Mutating an antibody Fv against a PemK/MazF family toxin

The target is a type II toxin-antitoxin system PemK/MazF family toxin from Faecalibacillus: MYSICGSVANKYHYCDVFWVDLNNKCTGYYQHKQSGLRPCIIVSNDFNNSFCDLVTIIPVTTKKDNLPQHRSIMLRGRKNYILPEQITTIPKKWLKEKMCHLNDANIQEVKMSMKIQYNL

The starting Fv, numbered sequentially along each chain, is: VH: EVQLVQSGAEVKKPGSSVKVSCKASGGNFNDGYISWVRQAPGQGLEWMGGIFPGPGTKNYAQKFQGRVTITADESTSTAYMELSSLRSEDTAVYYCARYDYIDADSDDGGASWGQGTLVTVSS VL: NFMLTQPHSVSESPGKTVTISCTRSSGSIRSNYVYWYQQRPGSAPTTVIYRGSKRPSGVPDRFSGSIDSSSNSASLTISGLKTEDEADYYCQSADLSRQSLVFGGGTKLTVL

Structure prediction before any mutation:
């Protein structure tokens, strides 16, 4: 863990990308902790994110497969694939550092990824 | 610290519209939610709707759906609430309030309130 | 929308403690943040509790907020009651299903 979450004012917008420790090691204090962080896209809307302790996320990966719902986006110069089937709801406390906010083109890829996965 | 200054009192005839402004200073206009709440004489607070000025997303109370329009102008840091087809029961003080939607660990102070705008609807 | 029910009025003597309840009619009180507002006559509301139990800067620590899951309610507690605490108090939460804010009916606090 490079920083303890908490006192820095973070804003949680739809299609913000955060580092998230999905291995649930946030309460632990040990050196292996940072290797389990994954980039995740916030997909809950701004009203939800403003008035509730919970957010809904979709992780991304750099590992390519050929599934049509695994749409690609560029994050910090690296191609990532959206994993909409791994949608989950987490406490805001599990969100670590913000990576970025997606541009409009990447937001459309997130929407397309969800449309394919969930028949929307 | 965020300060909200509203437009002045208005007297309106039934059937007309009113547009109340709410100018924010301090803080970042795009980093919150601006809510509109009214209070009829001797009554409680009634939520009307609100807007996220950044993304432009709006929410309306069902009671006011179709009569209320909420907008924001980023260049002037001003939110607007327009209520149409006014009736005498729309006589109230209209407040804006700004919520931060920062993480749960922030010590930011909840909602900041404007001073209120009296709208009187009479023939 | 769910409703937030508050008592219409409460009264208590200076120096004593008062608790104002805010009961949610459906869904869990813990699902969404609860805010408390103080409104003195002729004035705009001000926030005294946000996100269930937090106090804004400048609000005395004799104001406290709590959540009780078993009664599905939030409470505002004011200890060491002062005459300047005489005001109307409103709770507020959010209904995420309707993307709406919900206010309680308000409680008139009288300090005798």
């Amino acid at each position: 863990m490079y920083s303890i979450c908490g006192s820095v004012a973070n804003k949680y917008h739809y299609c913000d990308v955060f580092w998230v420790d999905l291995n649930n090691k946030c309460t632990g204090y040990y050196q292996h902790k940072q290797s389990g962080l994954r980039p995740c896209i916030i997909v809950s809307n701004d009203f939800n994110n403003s008035f509730c302790d919970l957010v809904t996320i979709i992780p991304v990966t750099t590992k390519k497969d050929n599934l049509p719902q695994h749409r690609s986006i560029m994050l910090r110069g690296r191609k990532n694939y959206i994993l909409p089937e791994q949608i989950t709801t987490i406490p805001k406390k599990w969100l670590k550092e913000k990576m970025c906010h997606l541009n409009d083109a990447n937001i459309q890829e997130v929407k397309m990824s969800m449309k394919i996965q969930y028949n929307l | 610290e965020v300060q909200l200054v509203q437009s002045g009192a208005e007297v309106k005839k039934p059937g007309s519209s009113v547009k109340v402004s709410c100018k924010a200073s301090g803080g970042n206009f795009n980093d919150g939610y601006i809510s509109w709440v009214r209070q009829a004489p001797g009554q409680g607070l009634e939520w009307m709707g609100g807007i996220f000025p950044g993304p432009g997303t709006k929410n309306y109370a069902q009671k006011f759906q179709g009569r209320v329009t909420i907008t924001a102008d980023e260049s002037t840091s001003t939110a607007y609430m327009e209520l149409s087809s006014l009736r005498s029961e729309d006589t109230a003080v209209y407040y804006c309030a700004r919520y931060d939607y920062i993480d749960a660990d922030s010590d930011d102070g909840g909602a900041s309130w404007g001073q209120g705008t009296l709208v009187t609807v009479s023939s | 929308n769910f409703m937030l029910t508050q008592p219409h009025s409460v009264s208590e003597s200076p120096g004593k403690t008062v608790t104002i309840s805010c009961t949610r009619s459906s869904g869990s009180i813990r699902s969404n943040y609860v805010y408390w507002y103080q409104q003195r006559p002729g004035s705009a509301p001000t926030t005294v509790i946000y996100r269930g139990s937090k106090r804004p800067s400048g609000v005395p620590d004799r104001f406290s907020g709590s959540i009780d899951s078993s009664s599905n309610s939030a409470s505002l507690t004011i200890s060491g009651l002062k005459t300047e605490d005489e005001a109307d108090y409103y709770c507020q939460s959010a209904d995420l299903s309707r993307q709406s804010l919900v206010f309680g009916g308000g409680t008139k606090l009288t300090v005798l």

The site centres on a target helix from D46 to F51, which presents F47 and F51 to both antibody chains. Around it lie the target's C52 and D53, its loop from A9 to H13, and its K92. All structures and binding effects here are computed predictions, and experiments could disagree. Each variant is compared with the reference, the best design so far.

We begin with heavy-chain D31G+Y33W+Y99D. D31 forms a salt bridge with target K11, Y33 lies against target F47 and F51, and Y99 against F51. The predicted outcome is a loss of binding, so the starting design remains the reference. The Fv shifts, with W33 hydrogen bonding to target S50, D99 reaching the backbone of target S7 and V8, and G31 making little contact. Lost aromatic cover over F51 is a plausible cause, though the mutations are not separated.

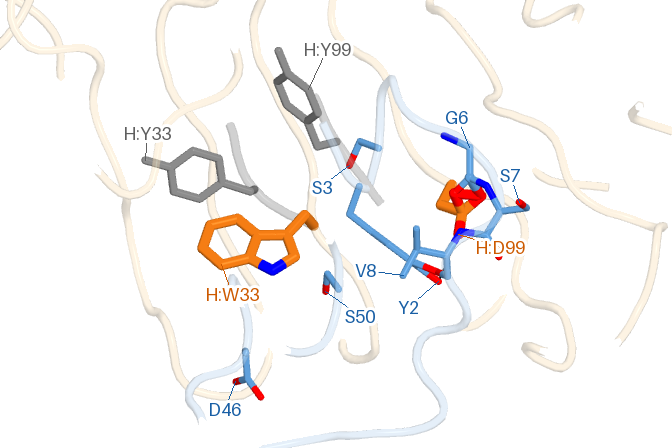
Heavy-chain Y33W and Y99D near target S7, V8, D46 and S50, with old side chains gray, new ones orange and target residues blue. These views use one predicted model apiece and draw its polar contacts as dashes; the text goes by what most predictions agree on, which may be fewer bonds.

Heavy-chain D105Y comes with light-chain L101A. D105 has no stable contact, while L101 touches target F47 and F51. For this variant, modelled binding deteriorates, and it is dropped. No reliable pose emerges, so I can only suggest that alanine leaves a gap beside the phenylalanines.

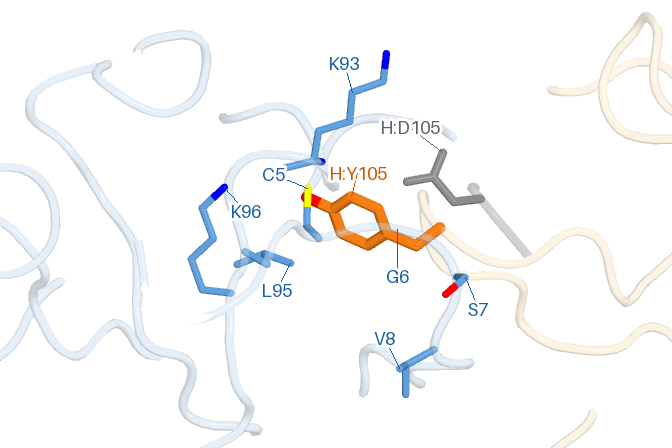
Heavy-chain D105Y, laid onto the reference pose, near target S7, V8, K93 and K96.

In light-chain N32G+L96I, the old asparagine grazes target F51 and C52, and the leucine rests on target F47, N48 and C52. Predicted binding goes up, and this becomes the reference. G32 remains marginal, while I96 keeps the leucine's partners and adds F51. Isoleucine's branching may fit this hydrophobic patch better, although glycine could also help the neighbouring loop settle.

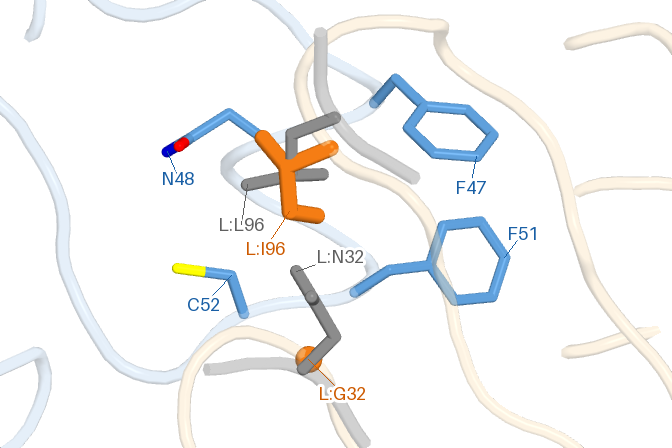
Light-chain L96I and N32G with target F47, N48, F51 and C52.

Next, heavy-chain F52Q+D103Y is combined with light-chain G32M. F52 covers target D46, F47 and S50, D103 touches target N10, and G32 skims target F51 and C52. The variant is predicted to be a far worse binder than the reference and is discarded. Its pose is too uncertain to explain why, though a polar glutamine may cover the helix poorly.

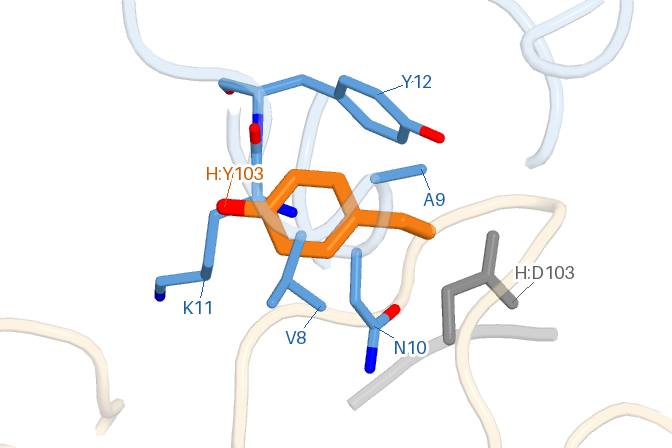
Heavy-chain D103Y, laid onto the reference pose, beside target V8 to Y12.

Heavy-chain Y33W+Y101E with light-chain Y33I replaces three tyrosines. Heavy-chain Y33 touches target F51, and Y101 target K11 and S50. Light-chain Y33 spans target S50 to D53, hydrogen bonding to target K92 and, backbone to backbone, to F51. The computed outcome is a large loss of binding, and the reference stands. In the shifted pose, W33 and E101 both bond to target S50, but heavy-chain F52 leaves the helix and light-chain I33 retains only packing against F51. The new bonds apparently cannot make up for the disturbed fit.

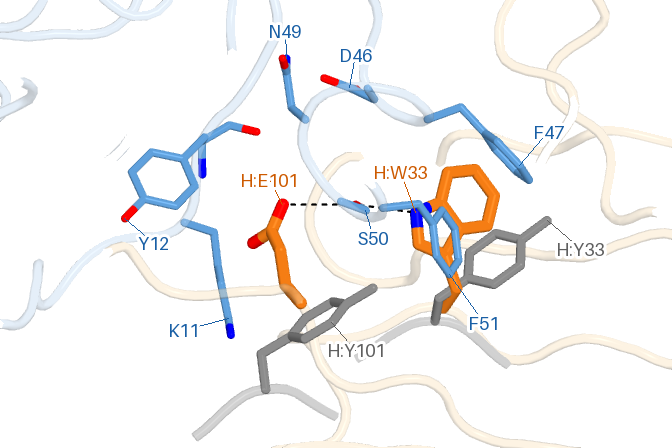
Heavy-chain Y101E and Y33W near target K11, F47, S50 and F51, with the old binder laid onto the new pose.

Heavy-chain F52L+Y101W changes the phenylalanine over target D46, F47 and S50 and the tyrosine against target K11 and S50. Binding is expected to persist about unchanged, and neither mutation is kept. L52 touches only D46, but W101 reaches target N10, K11, Y12 and K92, and heavy-chain P55 and T57 close on D46. These gains may offset the missing ring.

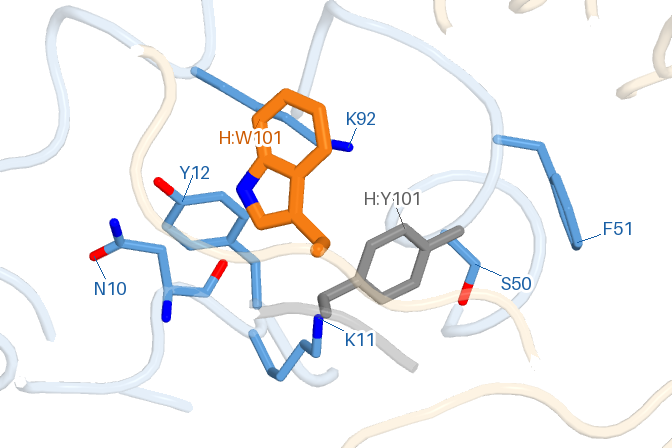
Heavy-chain Y101W with target N10, K11, Y12 and K92.

Heavy-chain Y101M+I102G replaces that same tyrosine and its neighbour, which only brushes target N10. Modelled binding goes up, and both mutations enter the reference. M101 touches target S50, while G102 hardly meets target N10 and K11. The contacts do not explain the gain; perhaps glycine lets CDR-H3 adopt a more comfortable conformation.

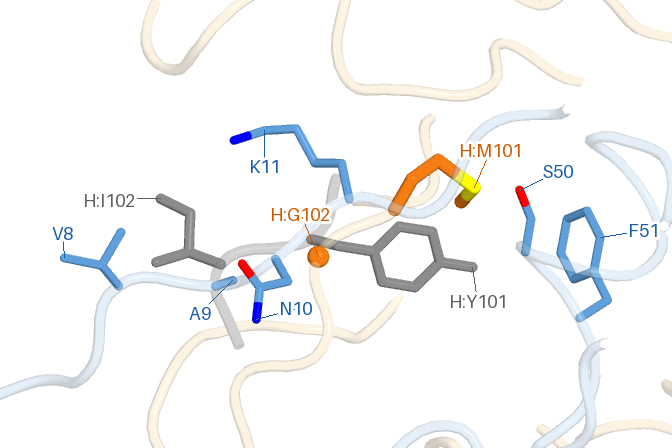
Heavy-chain Y101M and I102G with target N10, K11, S50 and F51.

Heavy-chain Y33M+F52M and light-chain Q99M alter residues that all touch target F47, with Y33 also on target F51 and F52 on target D46 and S50. This variant is expected to bind worse than the reference and is set aside. The methionines all reach F47, but M52 misses S50, and light-chain Y33, A94 and I96 lose some helix packing. Flexible side chains may support this surface less well than the original set.

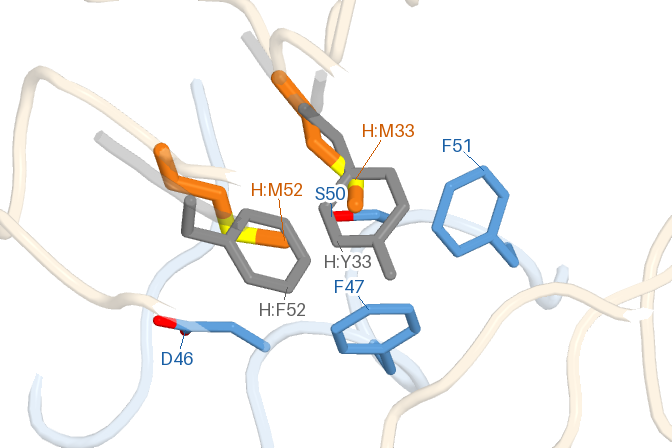
Heavy-chain F52M and Y33M with target D46, F47, S50 and F51.

Heavy-chain Y33I+F52W revisits the same two rings, which together cover target D46, F47, S50 and F51. The predicted outcome is weaker binding, so the reference holds. W52 touches all of these and hydrogen bonds to S50, but I33 loses F47, and light-chain Y33 loses its bond to the target C52 backbone. A larger ring at heavy-chain 52 seemingly cannot stand in for the neighbouring tyrosine.

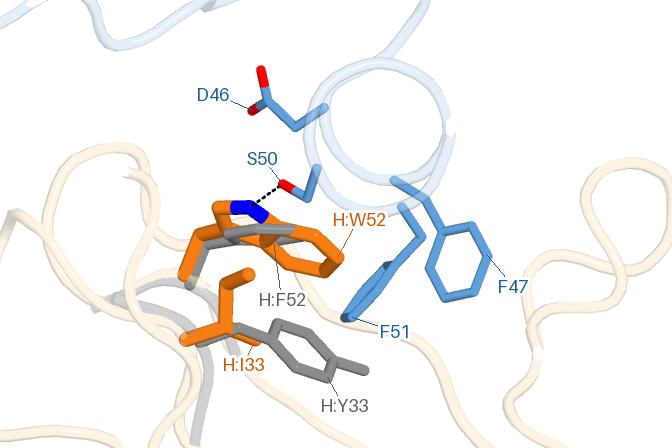
Heavy-chain F52W and Y33I with target D46, F47, S50 and F51.

Heavy-chain D31Q accompanies light-chain A94M+Q99F. D31 touches target K11, A94 target F47 and F51, and Q99 F47. Computed binding deteriorates, and the variant is not kept. Q31 leaves K11, while M94 and F99 keep their partners and F99 adds target N45. Light-chain Y33, I96 and L101 each lose some packing, which suggests that the extra bulk crowds an already filled pocket.

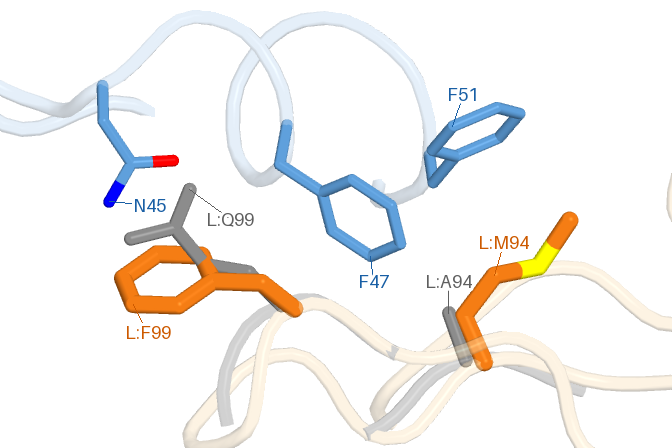
Light-chain A94M and Q99F with target N45, F47 and F51.

Heavy-chain D31N+Y99H changes the aspartate against target K11 and the tyrosine against target F51. Predicted binding stays put, as does the reference. N31 and H99 hold the same partners, so the aspartate's charge seems dispensable here, and a smaller ring seems enough for F51.

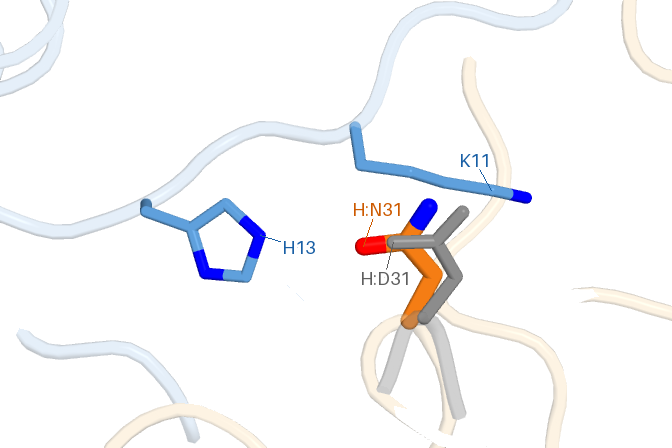
Heavy-chain D31N with target K11 and H13.

In heavy-chain P55K+M101Y, the proline scarcely reaches target D46 and the methionine rests on target S50. The variant is modelled to bind about as well as the reference and is not adopted. K55 forms a salt bridge with D46, and the restored tyrosine hydrogen bonds to target H13 and, through its backbone, to target K11. Such polar contacts may only repay the cost of shedding water.

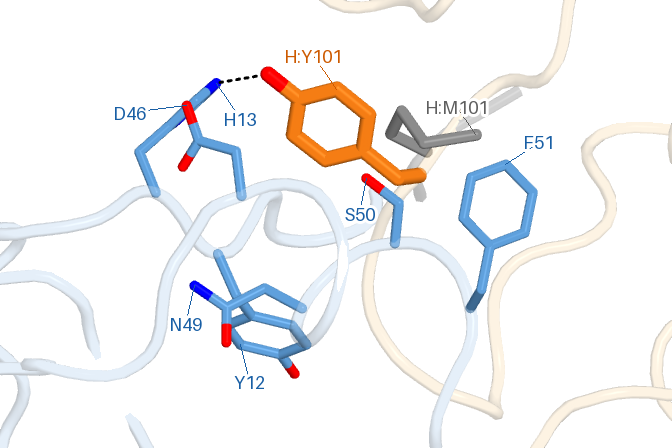
Heavy-chain M101Y with target Y12, H13, D46 and S50.

Heavy-chain F52L+Y99F changes the ring over target D46, F47 and S50 and the tyrosine on target F51. The computed outcome is no real change in binding, and the reference is retained. L52 again touches only D46, with heavy-chain P55 and T57 closing in, perhaps in compensation. F99 still covers F51, suggesting that the hydroxyl matters little. Light-chain Y33 loses its bonds to target D53 and the C52 backbone without evident net cost.

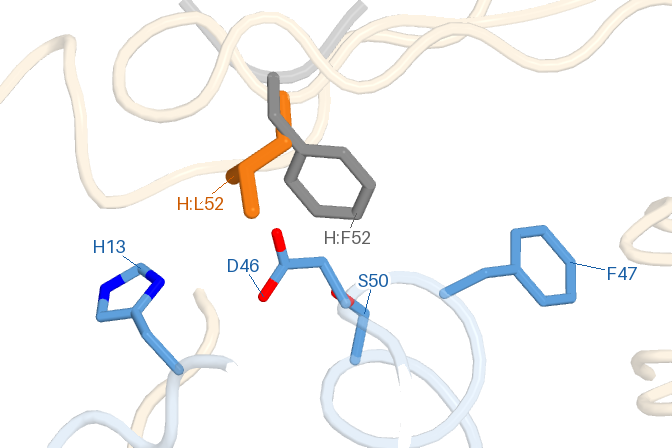
Heavy-chain F52L with target H13, D46, F47 and S50.

Heavy-chain P55R with light-chain Y33N changes the proline near target D46 and the tyrosine that spans target S50 to D53 and bonds to target K92. Binding is predicted to remain much the same, and neither mutation is carried forward. R55 forms a salt bridge with target D46 and hydrogen bonds to target H13 and H101. N33 loses S50 and K92 but still bonds to D53 and the F51 backbone. Either asparagine preserves what matters or the arginine may compensate.

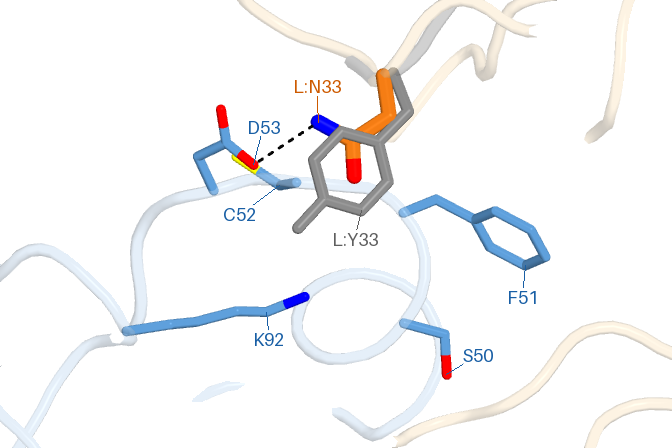
Light-chain Y33N with target S50, F51, C52, D53 and K92.

Heavy-chain D100E+D103S is combined with light-chain S28N. Neither D100 nor S28 holds a lasting contact, while D103 touches target Y12 and bonds backbone to backbone with target N10. Predicted binding goes up, and the variant becomes the reference. E100 forms a salt bridge with target K11, which heavy-chain D31 releases, and the S103 backbone bonds to target K92. Heavy-chain G102 and A104 now pair their backbones with those of target Y12 and N10, and G102 also bonds to target S50. N28 still has no stable partner. The likely reason is glutamate's longer reach together with a reseated CDR-H3, though no mutation is isolated.

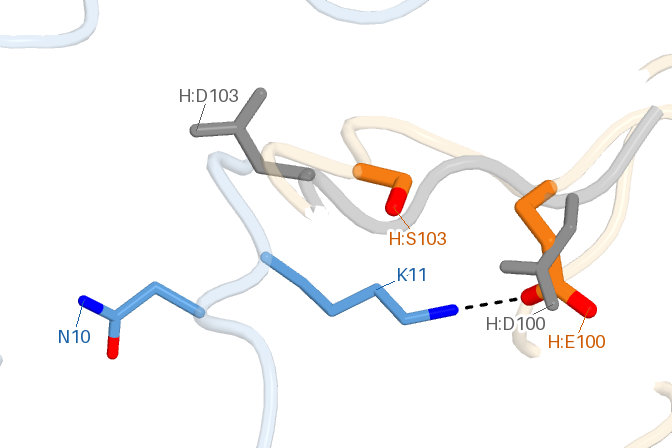
Heavy-chain D103S and D100E near target N10 and K11, with the old binder laid onto the new pose.

This is the best design overall, predicted to bind far better than the start. It carries heavy-chain D100E+Y101M+I102G+D103S and light-chain S28N+N32G+L96I: VH: EVQLVQSGAEVKKPGSSVKVSCKASGGNFNDGYISWVRQAPGQGLEWMGGIFPGPGTKNYAQKFQGRVTITADESTSTAYMELSSLRSEDTAVYYCARYEMGSADSDDGGASWGQGTLVTVSS VL: NFMLTQPHSVSESPGKTVTISCTRSSGNIRSGYVYWYQQRPGSAPTTVIYRGSKRPSGVPDRFSGSIDSSSNSASLTISGLKTEDEADYYCQSADISRQSLVFGGGTKLTVL

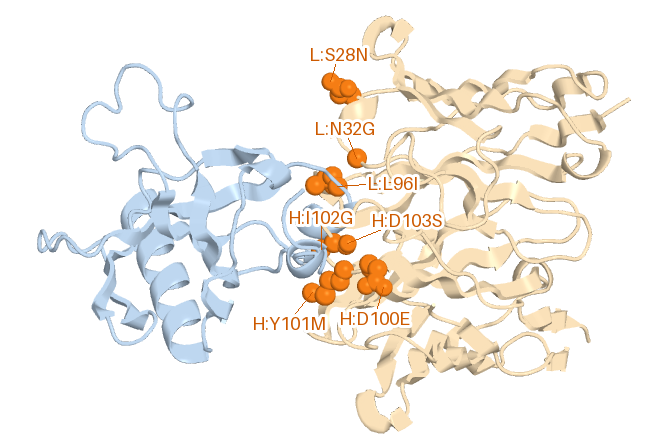
The final complex, with the target pale blue, the Fv pale orange and side chains that differ from the start as orange spheres.

The predictions favor a snug, largely hydrophobic pocket around target F47 and F51. On the heavy-chain side, that means tyrosine at 33, a ring at 99 (tyrosine, phenylalanine or histidine) and phenylalanine at 52, where leucine appears tolerated. On the light-chain side, it means a small A94 beside aliphatic I96 and L101, with Y33 packing and hydrogen bonding along the end of the helix; asparagine may serve there too. Next to this pocket, they favor an acidic side chain at heavy-chain 100 long enough to reach target K11, and small residues at 102 to 104 whose backbone can lie along target N10 to Y12.

They argue against replacing heavy-chain Y33, putting aspartate or glutamine in place of the heavy-chain pocket rings, shrinking light-chain L101, or adding bulk at light-chain 94 and 99 or heavy-chain 103, although each warning comes from combined mutations. Variants with an extra salt bridge from heavy-chain 55 to target D46 show no predicted gain in binding.